Designing a minibinder against a YopX domain protein

How can a small helical protein cover exposed hydrocarbon without stranding the charges beside it? This site on a YopX protein domain-containing protein poses that problem, mixing nonpolar and charged side chains across several strands, a loop and an acid-rich helical stretch.

The target sequence: MNYEDYKNCVEEVKDKNGEIIKYHDVVRTSQGEILLVGFGVNHHHKTKGLNAYNDFIGAHDWLDVYPDGELEILGNVDFIADETERLV

The starting minibinder, 90 residues long: MLSIKEISDKYLKLFLLGISNKPGISEDEIQTYFIAEHQRFKEEVKEQYGYDFNDPEQEEEFDPETLRIIRREHNRMFEVLKEALEELRQ

Modelled complex:
């Protein structure tokens, strides 16, 4: 699916340390919830952008519903998942 | 090309290995490891089978037998997470 024509509807969000939250970051809310930063689309509105979700607890929102400073970056998917290094 | 079950088995192995090698692991850490491997599962399914977990409208056009298997394996991964969290609470 090609989303090049979709409009980004999600503003940049900073974590509690002022660092920009990025795709694949794992974050924690002020209430202790763990979320994954992913990429979402809405075909009805033709919008796209970063979201934050955890399917286990049913959480799913655009990333910018969280104010700057609420979220804490815990790590990034590629870095966390790499502890059992793959052979070439 | 891996089957969908082979993909889920691969990332479940990595999840279970990651948490089993960490004495004193917390629920937050278990969830963090799971989310990372579950995201890799979803990305590999998209790459090999064309199913995008972030595109809900594609379901009407997607092959229904393949979608059934994707949903089964997706659910099975969450059952493994649930069991890991319950085991920690003992």
């Amino acid at each position: 699916m090609n989303y090049e024509d979709y409009k980004n509807c999600v503003e940049e969000v900073k974590d509690k340390n002022g660092e920009i939250i990025k795709y694949h970051d794992v974050v924690r809310t002020s209430q202790g919830e763990i979320l994954l930063v992913g990429f979402g689309v809405n075909h009805h509105h033709k919008t796209k952008g970063l979201n934050a979700y955890n399917d286990f607890i049913g959480a799913h929102d655009w990333l910018d519903v969280y104010p700057d400073g609420e979220l804490e970056i815990l790590g990034n998917v590629d870095f966390i998942a790499d502890e059992t290094e793959r052979l070439v | 090309m891996l089957s969908i079950k082979e993909i889920s088995d691969k990332y479940l192995k990595l999840f279970l290995l990651g948490i089993s090698n960490k004495p004193g692991i917390s629920e937050d850490e278990i969830q963090t490891y799971f989310i990372a491997e579950h995201q890799r599962f979803k990305e590999e399914v998209k790459e090999q089978y064309g199913y995008d977990f972030n595109d809900p409208e594609q379901e009407e056009e997607f092959d229904p037998e393949t979608l059934r298997i994707i949903r089964r394996e997706h659910n099975r991964m969450f059952e493994v997470l649930k069991e890991a969290l319950e085991e920690l609470r003992q």

All structures here are computed, and every effect on binding is a prediction drawn from them, with nothing measured. Each round makes substitutions in the running best, which is at first the starting binder.

Round 1. Problem: Does E43->Y, in binder helix 2, push affinity up or down? Solution: Neither, it seems from the prediction, so the running best stays. The glutamate hydrogen-bonds to target H24, while tyrosine finds no lasting partner. Binder K42 also loses its hydrogen bond to target Y53, but new packing of binder Y33 and R40 against target A81 and R86 may compensate.

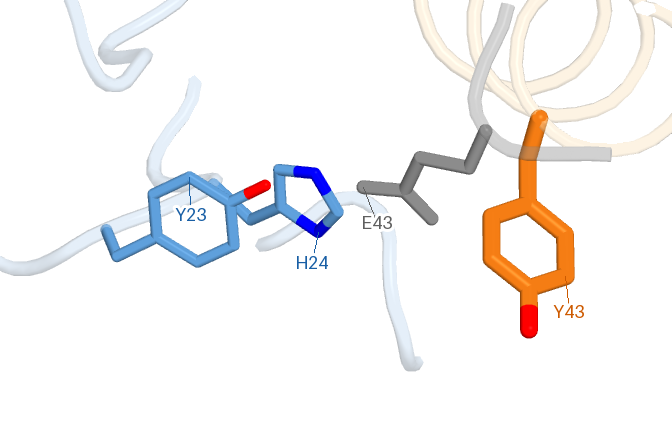
E43->Y beside target Y23 and H24, with the old side chain gray, the new one orange and target residues blue. These views use one predicted model apiece and draw its polar contacts as dashes; a bond that most other predictions lack is treated as absent in the text.

Round 2. Problem: Do K42->T in helix 2 and D55->E in a binder loop make the association less stable? Solution: Yes, it is predicted to be less stable, and both are dropped. Binder K42 and D55 start with hydrogen bonds to target Y53 and Y3, respectively. Changing their reach could break these, but the variant cannot be placed reliably, and neither substitution can be blamed alone.

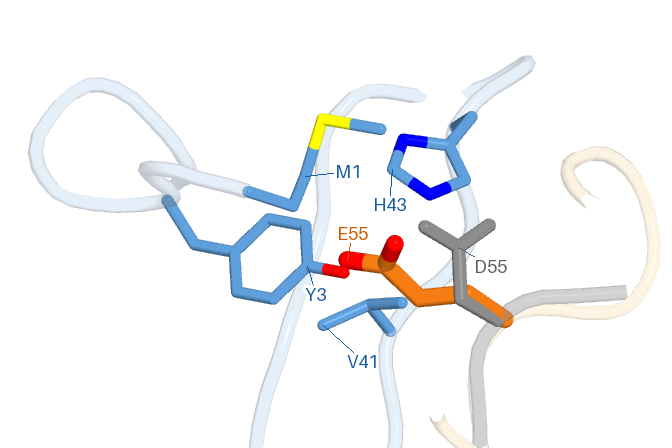
D55->E, with the variant laid onto the earlier pose, near target M1, Y3, V41 and H43.

Round 3. Problem: Should L14->Y in helix 1, together with V80->I in helix 4, be considered a downgrade? Solution: No, a predicted upgrade, and both are carried forward. Binder L14 only grazes target T84, whereas the longer tyrosine lies against target E85 and R86. That reach may help, but although binder position 80 makes no regular target contact in either form, its contribution cannot be excluded.

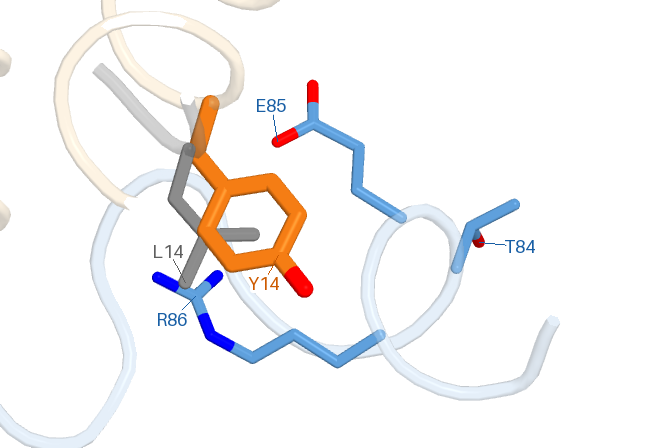
L14->Y with target T84, E85 and R86.

Round 4. Problem: Which way does N54->D, in a binder loop, move affinity? Solution: Down, by the prediction, so asparagine stays. It brushes target F39, and aspartate brushes target F39 and Y53. Such faint contacts explain little, though a charge may be unwelcome beside these rings.

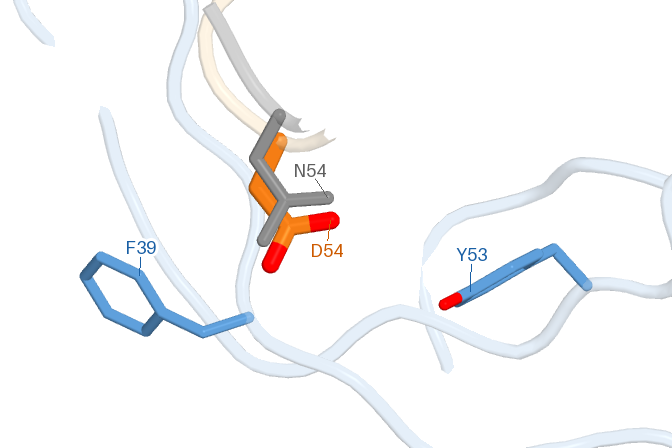
N54->D with target F39 and Y53.

Round 5. Problem: Do T32->W in helix 2 and N54->V in the loop destabilize the complex? Solution: Yes, its computed stability falls sharply, and neither is kept. The compact binder T32 rests on target V26 and I80, while binder N54 hardly meets target F39. Tryptophan might crowd the interface, or valine might strain the loop, but there is no trustworthy pose to judge from.

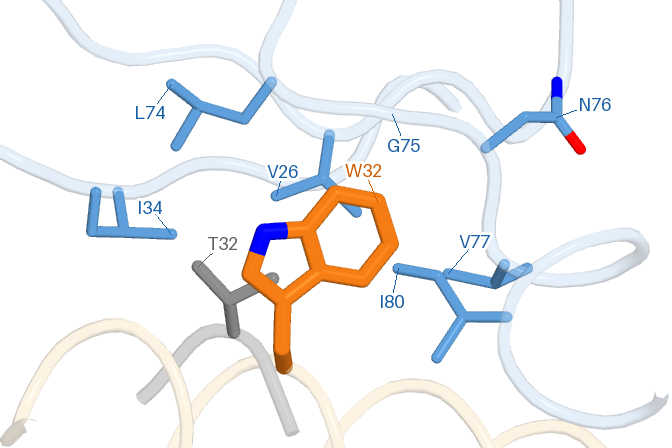
T32->W among target V26, I34, L74, V77 and I80.

Round 6. Problem: Is K82->W, in helix 4, a downgrade from the running best? Solution: Yes, a predicted downgrade, so lysine remains. Both side chains lean on target F56, leaving the loss unexplained by contacts. Offering one aromatic ring to another guarantees nothing.

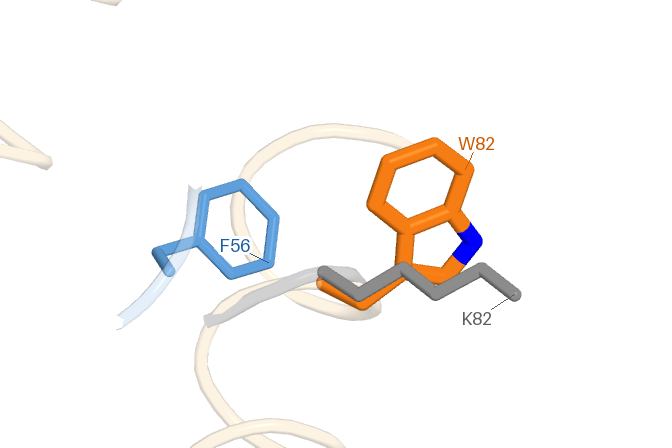
K82->W with target F56.

Round 7. Problem: I'd welcome your opinion: does Y33->E, in helix 2, raise or lower affinity? Solution: It lowers predicted affinity greatly and is discarded. Binder Y33 covers target A81, whereas the glutamate variant has no dependable placement. Trading a broad ring for a carboxylate plausibly removes nonpolar contact and repels the acidic target helix.

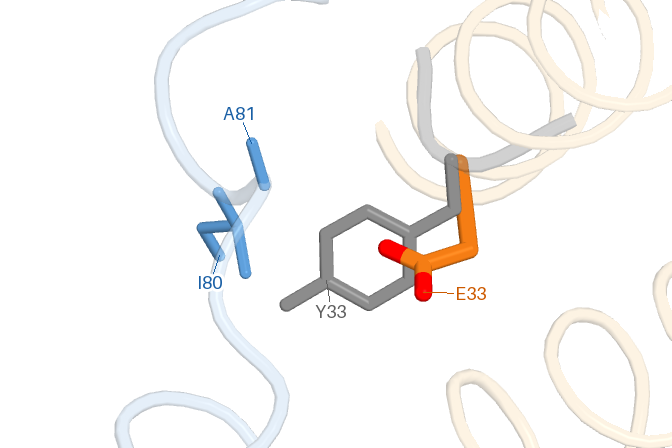
Y33->E with target I80 and A81.

Round 8. Problem: Does E37->F, in helix 2, make the association less stable? Solution: No, the modelled association becomes far more stable, giving a new running best. Glutamate's salt bridge to target R86 gives way to a ring lying across target I80, A81 and T84. Binder L17 gains target T84 and L87, binder Y14 shifts from target R86 to V88, and binder R40 loses hydrogen bonds to the backbone of target V77 and I80. Burying nonpolar surface probably outweighs these polar links, for which water competes.

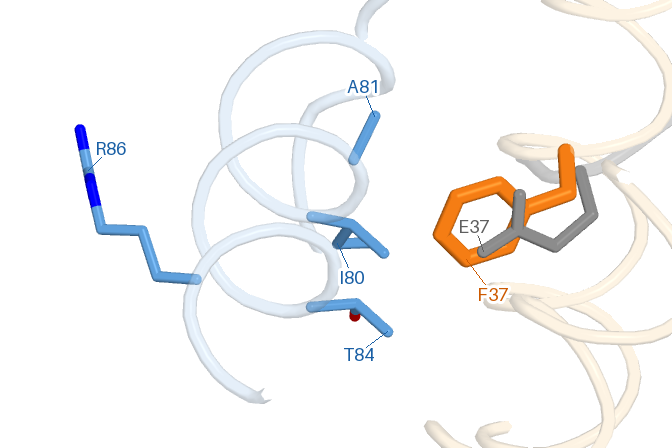
E37->F with target I80, A81, T84 and R86.

Round 9. Problem: Should we count I35->S, in helix 2, as a downgrade? Solution: Yes, a large one in the prediction, so isoleucine stays. It spans target V26, I34 and L36, a hydrophobic patch on the strands, while serine merely skims target V26 and V77. Binder L17 also loses target T84. A small hydroxyl side chain presumably leaves the patch poorly covered.

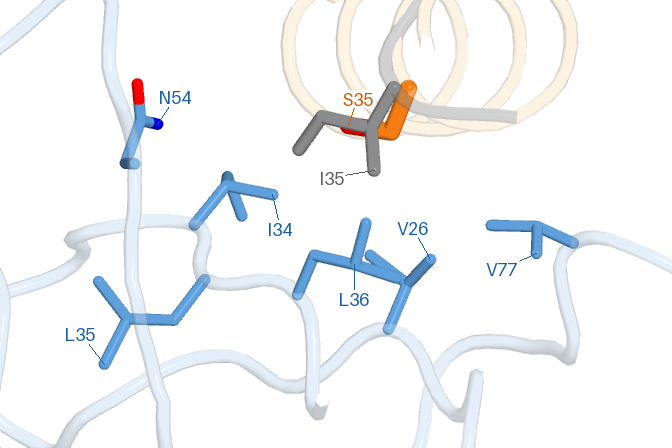
I35->S among target V26, I34, L36 and V77.

Round 10. Problem: Does Y14->L, restoring the original helix 1 residue, send affinity up or down? Solution: Up, as computed, and this becomes the running best. Tyrosine contacts target E85 and V88, whereas leucine settles against T84 and E85. The gain comes although binder Q39 loses target H24 and binder R40 loses a salt bridge to target D82. Perhaps leucine fits better now that binder F37 also meets target T84, or perhaps tyrosine was never the helpful part of round 3.

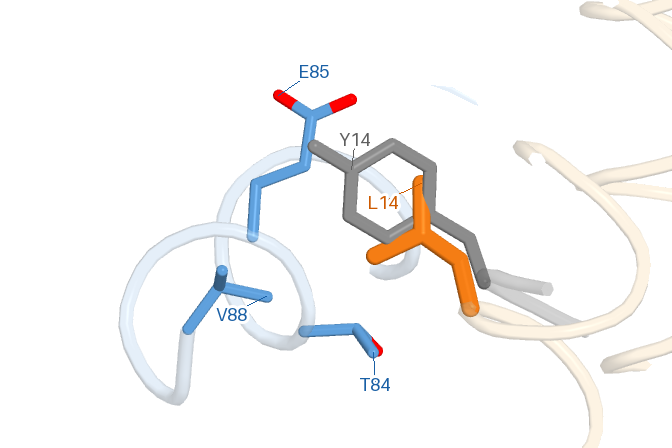
Y14->L with target T84, E85 and V88.

Round 11. Problem: Do N21->S in helix 1 and Q39->H in helix 2 loosen the association? Solution: Yes, it is expected to loosen, and both are set aside. Serine retains little of binder N21's contact with target L87. Histidine keeps glutamine's contact with target L36 but gives up V77 and hydrogen-bonds to target H24, while binder E43 loses its own bond there. The new bond may simply replace an old one, though either substitution could cause the decline.

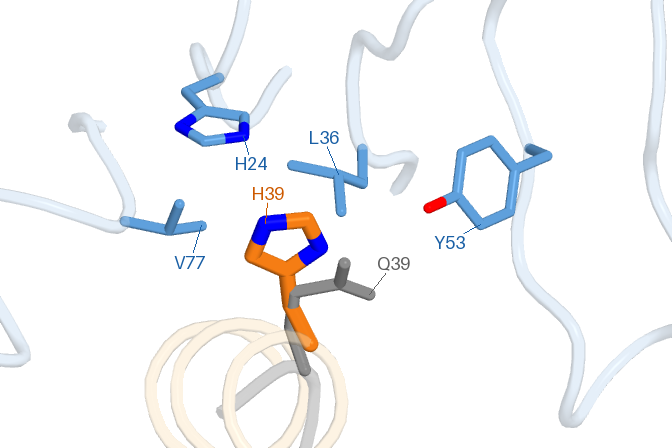
Q39->H with target H24, L36, Y53 and V77.

Round 12. Problem: Is L14->I, in helix 1, a step down from the running best? Solution: Yes, a predicted step down, so leucine stays. Isoleucine keeps target T84 and E85 and adds V88, and binder R40 and F78 gain target D82 and D55. However, binder L17, F37 and Q39 lose target T84, I80 and V77, respectively. Branching nearer the backbone may shift how the helices sit.

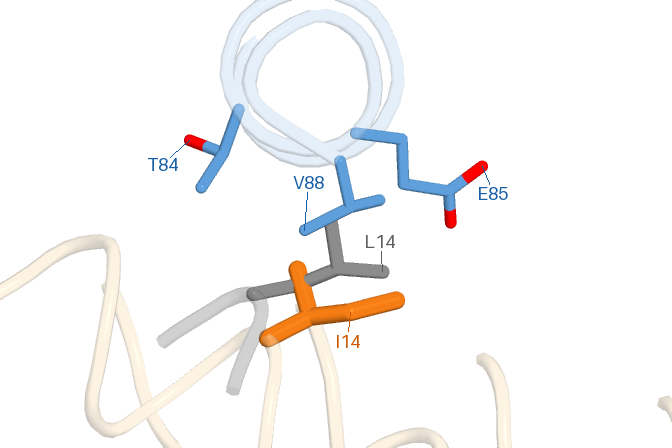
L14->I with target T84, E85 and V88.

Round 13. Problem: Where do Y33->V and F34->R, both in helix 2, take affinity? Solution: Far down, in the prediction, and neither is retained. Valine scarcely reaches target I80, on which tyrosine rests, and binder F37 loses that residue too. Arginine newly meets target F56, while binder Q39 and R40 gain polar links to target H24 and D82. Binder F34 has no persistent target contact and may support the binder's fold, so either lost packing or a disturbed core could be responsible.

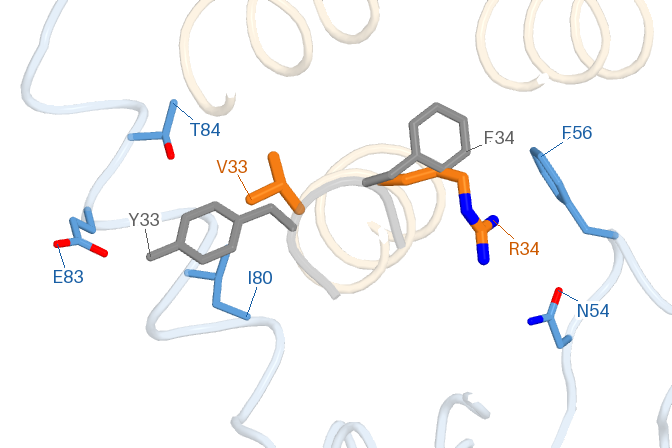
Y33->V and F34->R with target N54, F56, I80, E83 and T84.

Round 14. Problem: Do F37->V and H38->F, in helix 2, make the complex less stable? Solution: Yes, much less by computation, so both are dropped. No convincing bound arrangement emerges. Valine is probably too short to replace the ring over target I80, A81 and T84, but the change at binder H38, which has no stable target partner, may also matter.

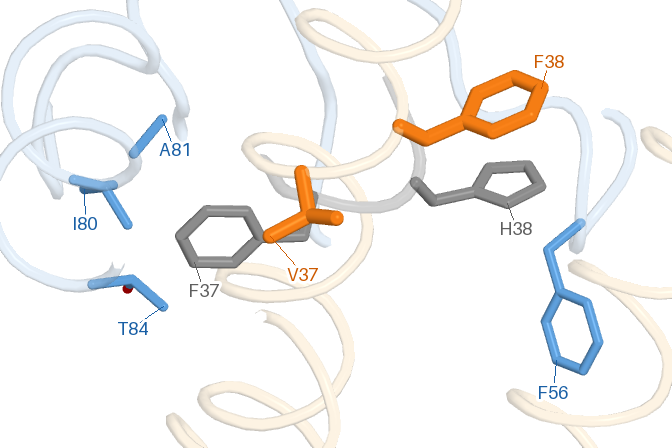
F37->V and H38->F with target F56, I80, A81 and T84.

Round 15. Problem: Would you call T32->W with Q39->W, both in helix 2, a downgrade? Solution: Yes, a severe predicted downgrade, and the running best stands. Binder W32 adds target G75 and I80 to threonine's V26 and L74, while binder W39 keeps target L36 and exchanges V77 for H24. Helix 4 gains contact with target D55 and F56, but binder I35, F37 and E43 lose target V26, I80 and H24, respectively. One or both bulky rings may wedge helix 2 out of position.

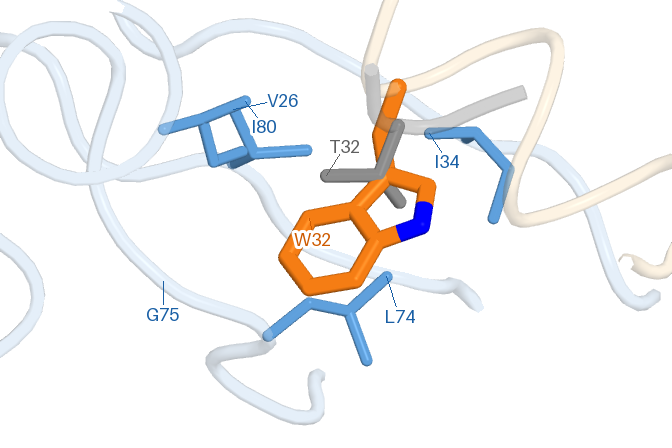
T32->W with target V26, I34, L74, G75 and I80.

Round 16. Problem: Does S8->G, in helix 1, push affinity up or down? Solution: Predicted affinity seems about the same, so serine stays. Neither residue has a consistent target contact, which may be why the change matters little.

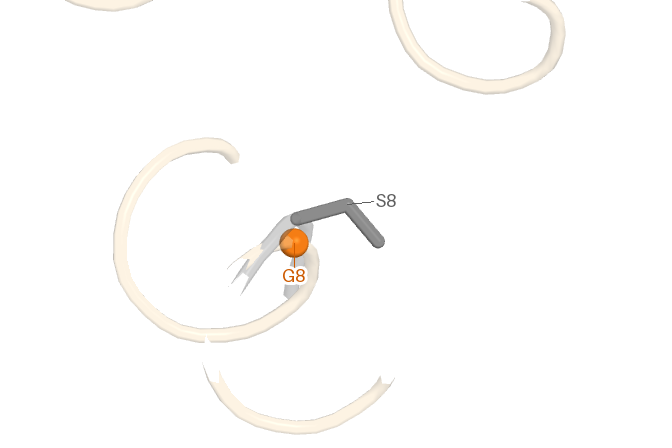
S8->G, with no target residue close enough to draw.

The overall best comes from round 10, carries E37->F and V80->I, and is predicted to bind far better than the start, with a confidently modelled interface.

Its sequence: MLSIKEISDKYLKLFLLGISNKPGISEDEIQTYFIAFHQRFKEEVKEQYGYDFNDPEQEEEFDPETLRIIRREHNRMFEILKEALEELRQ

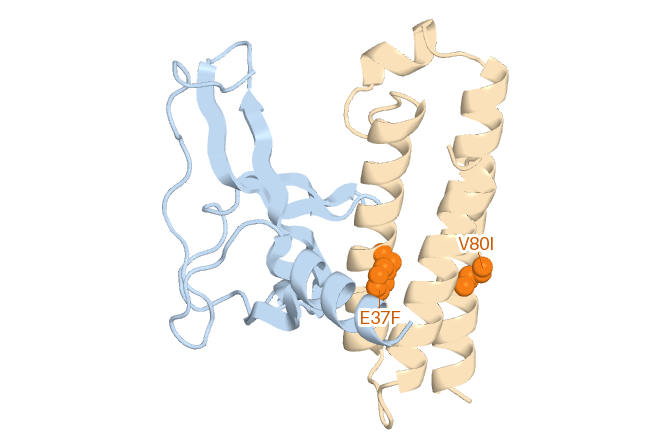
The final complex, with the target pale blue, the binder pale orange and the side chains from E37->F and V80->I as orange spheres.

What, then, does this target want? The predictions favor a closely fitted nonpolar face on binder helix 2. Phenylalanine at 37 covers target I80, A81 and T84, tyrosine at 33 joins it on target I80, and isoleucine at 35 covers target V26, I34 and L36. From helix 1, binder L14, L17 and N21 follow the target helix, and with F37 present, leucine is preferred at 14 to tyrosine or isoleucine. Binder F78 meets target F56.

Around this core, the model pairs binder D28, R40 and K42 with the opposite charges of target R28, D78 and D55, and hydrogen-bonds binder E43 to target H24, though the individual worth of these links is unproven. The predictions argue against serine at binder position 35, acids at 33, 37 or 54, and tryptophan at 82. They also favor keeping binder T32 and Q39 over bulkier rings, although that evidence comes only from paired substitutions.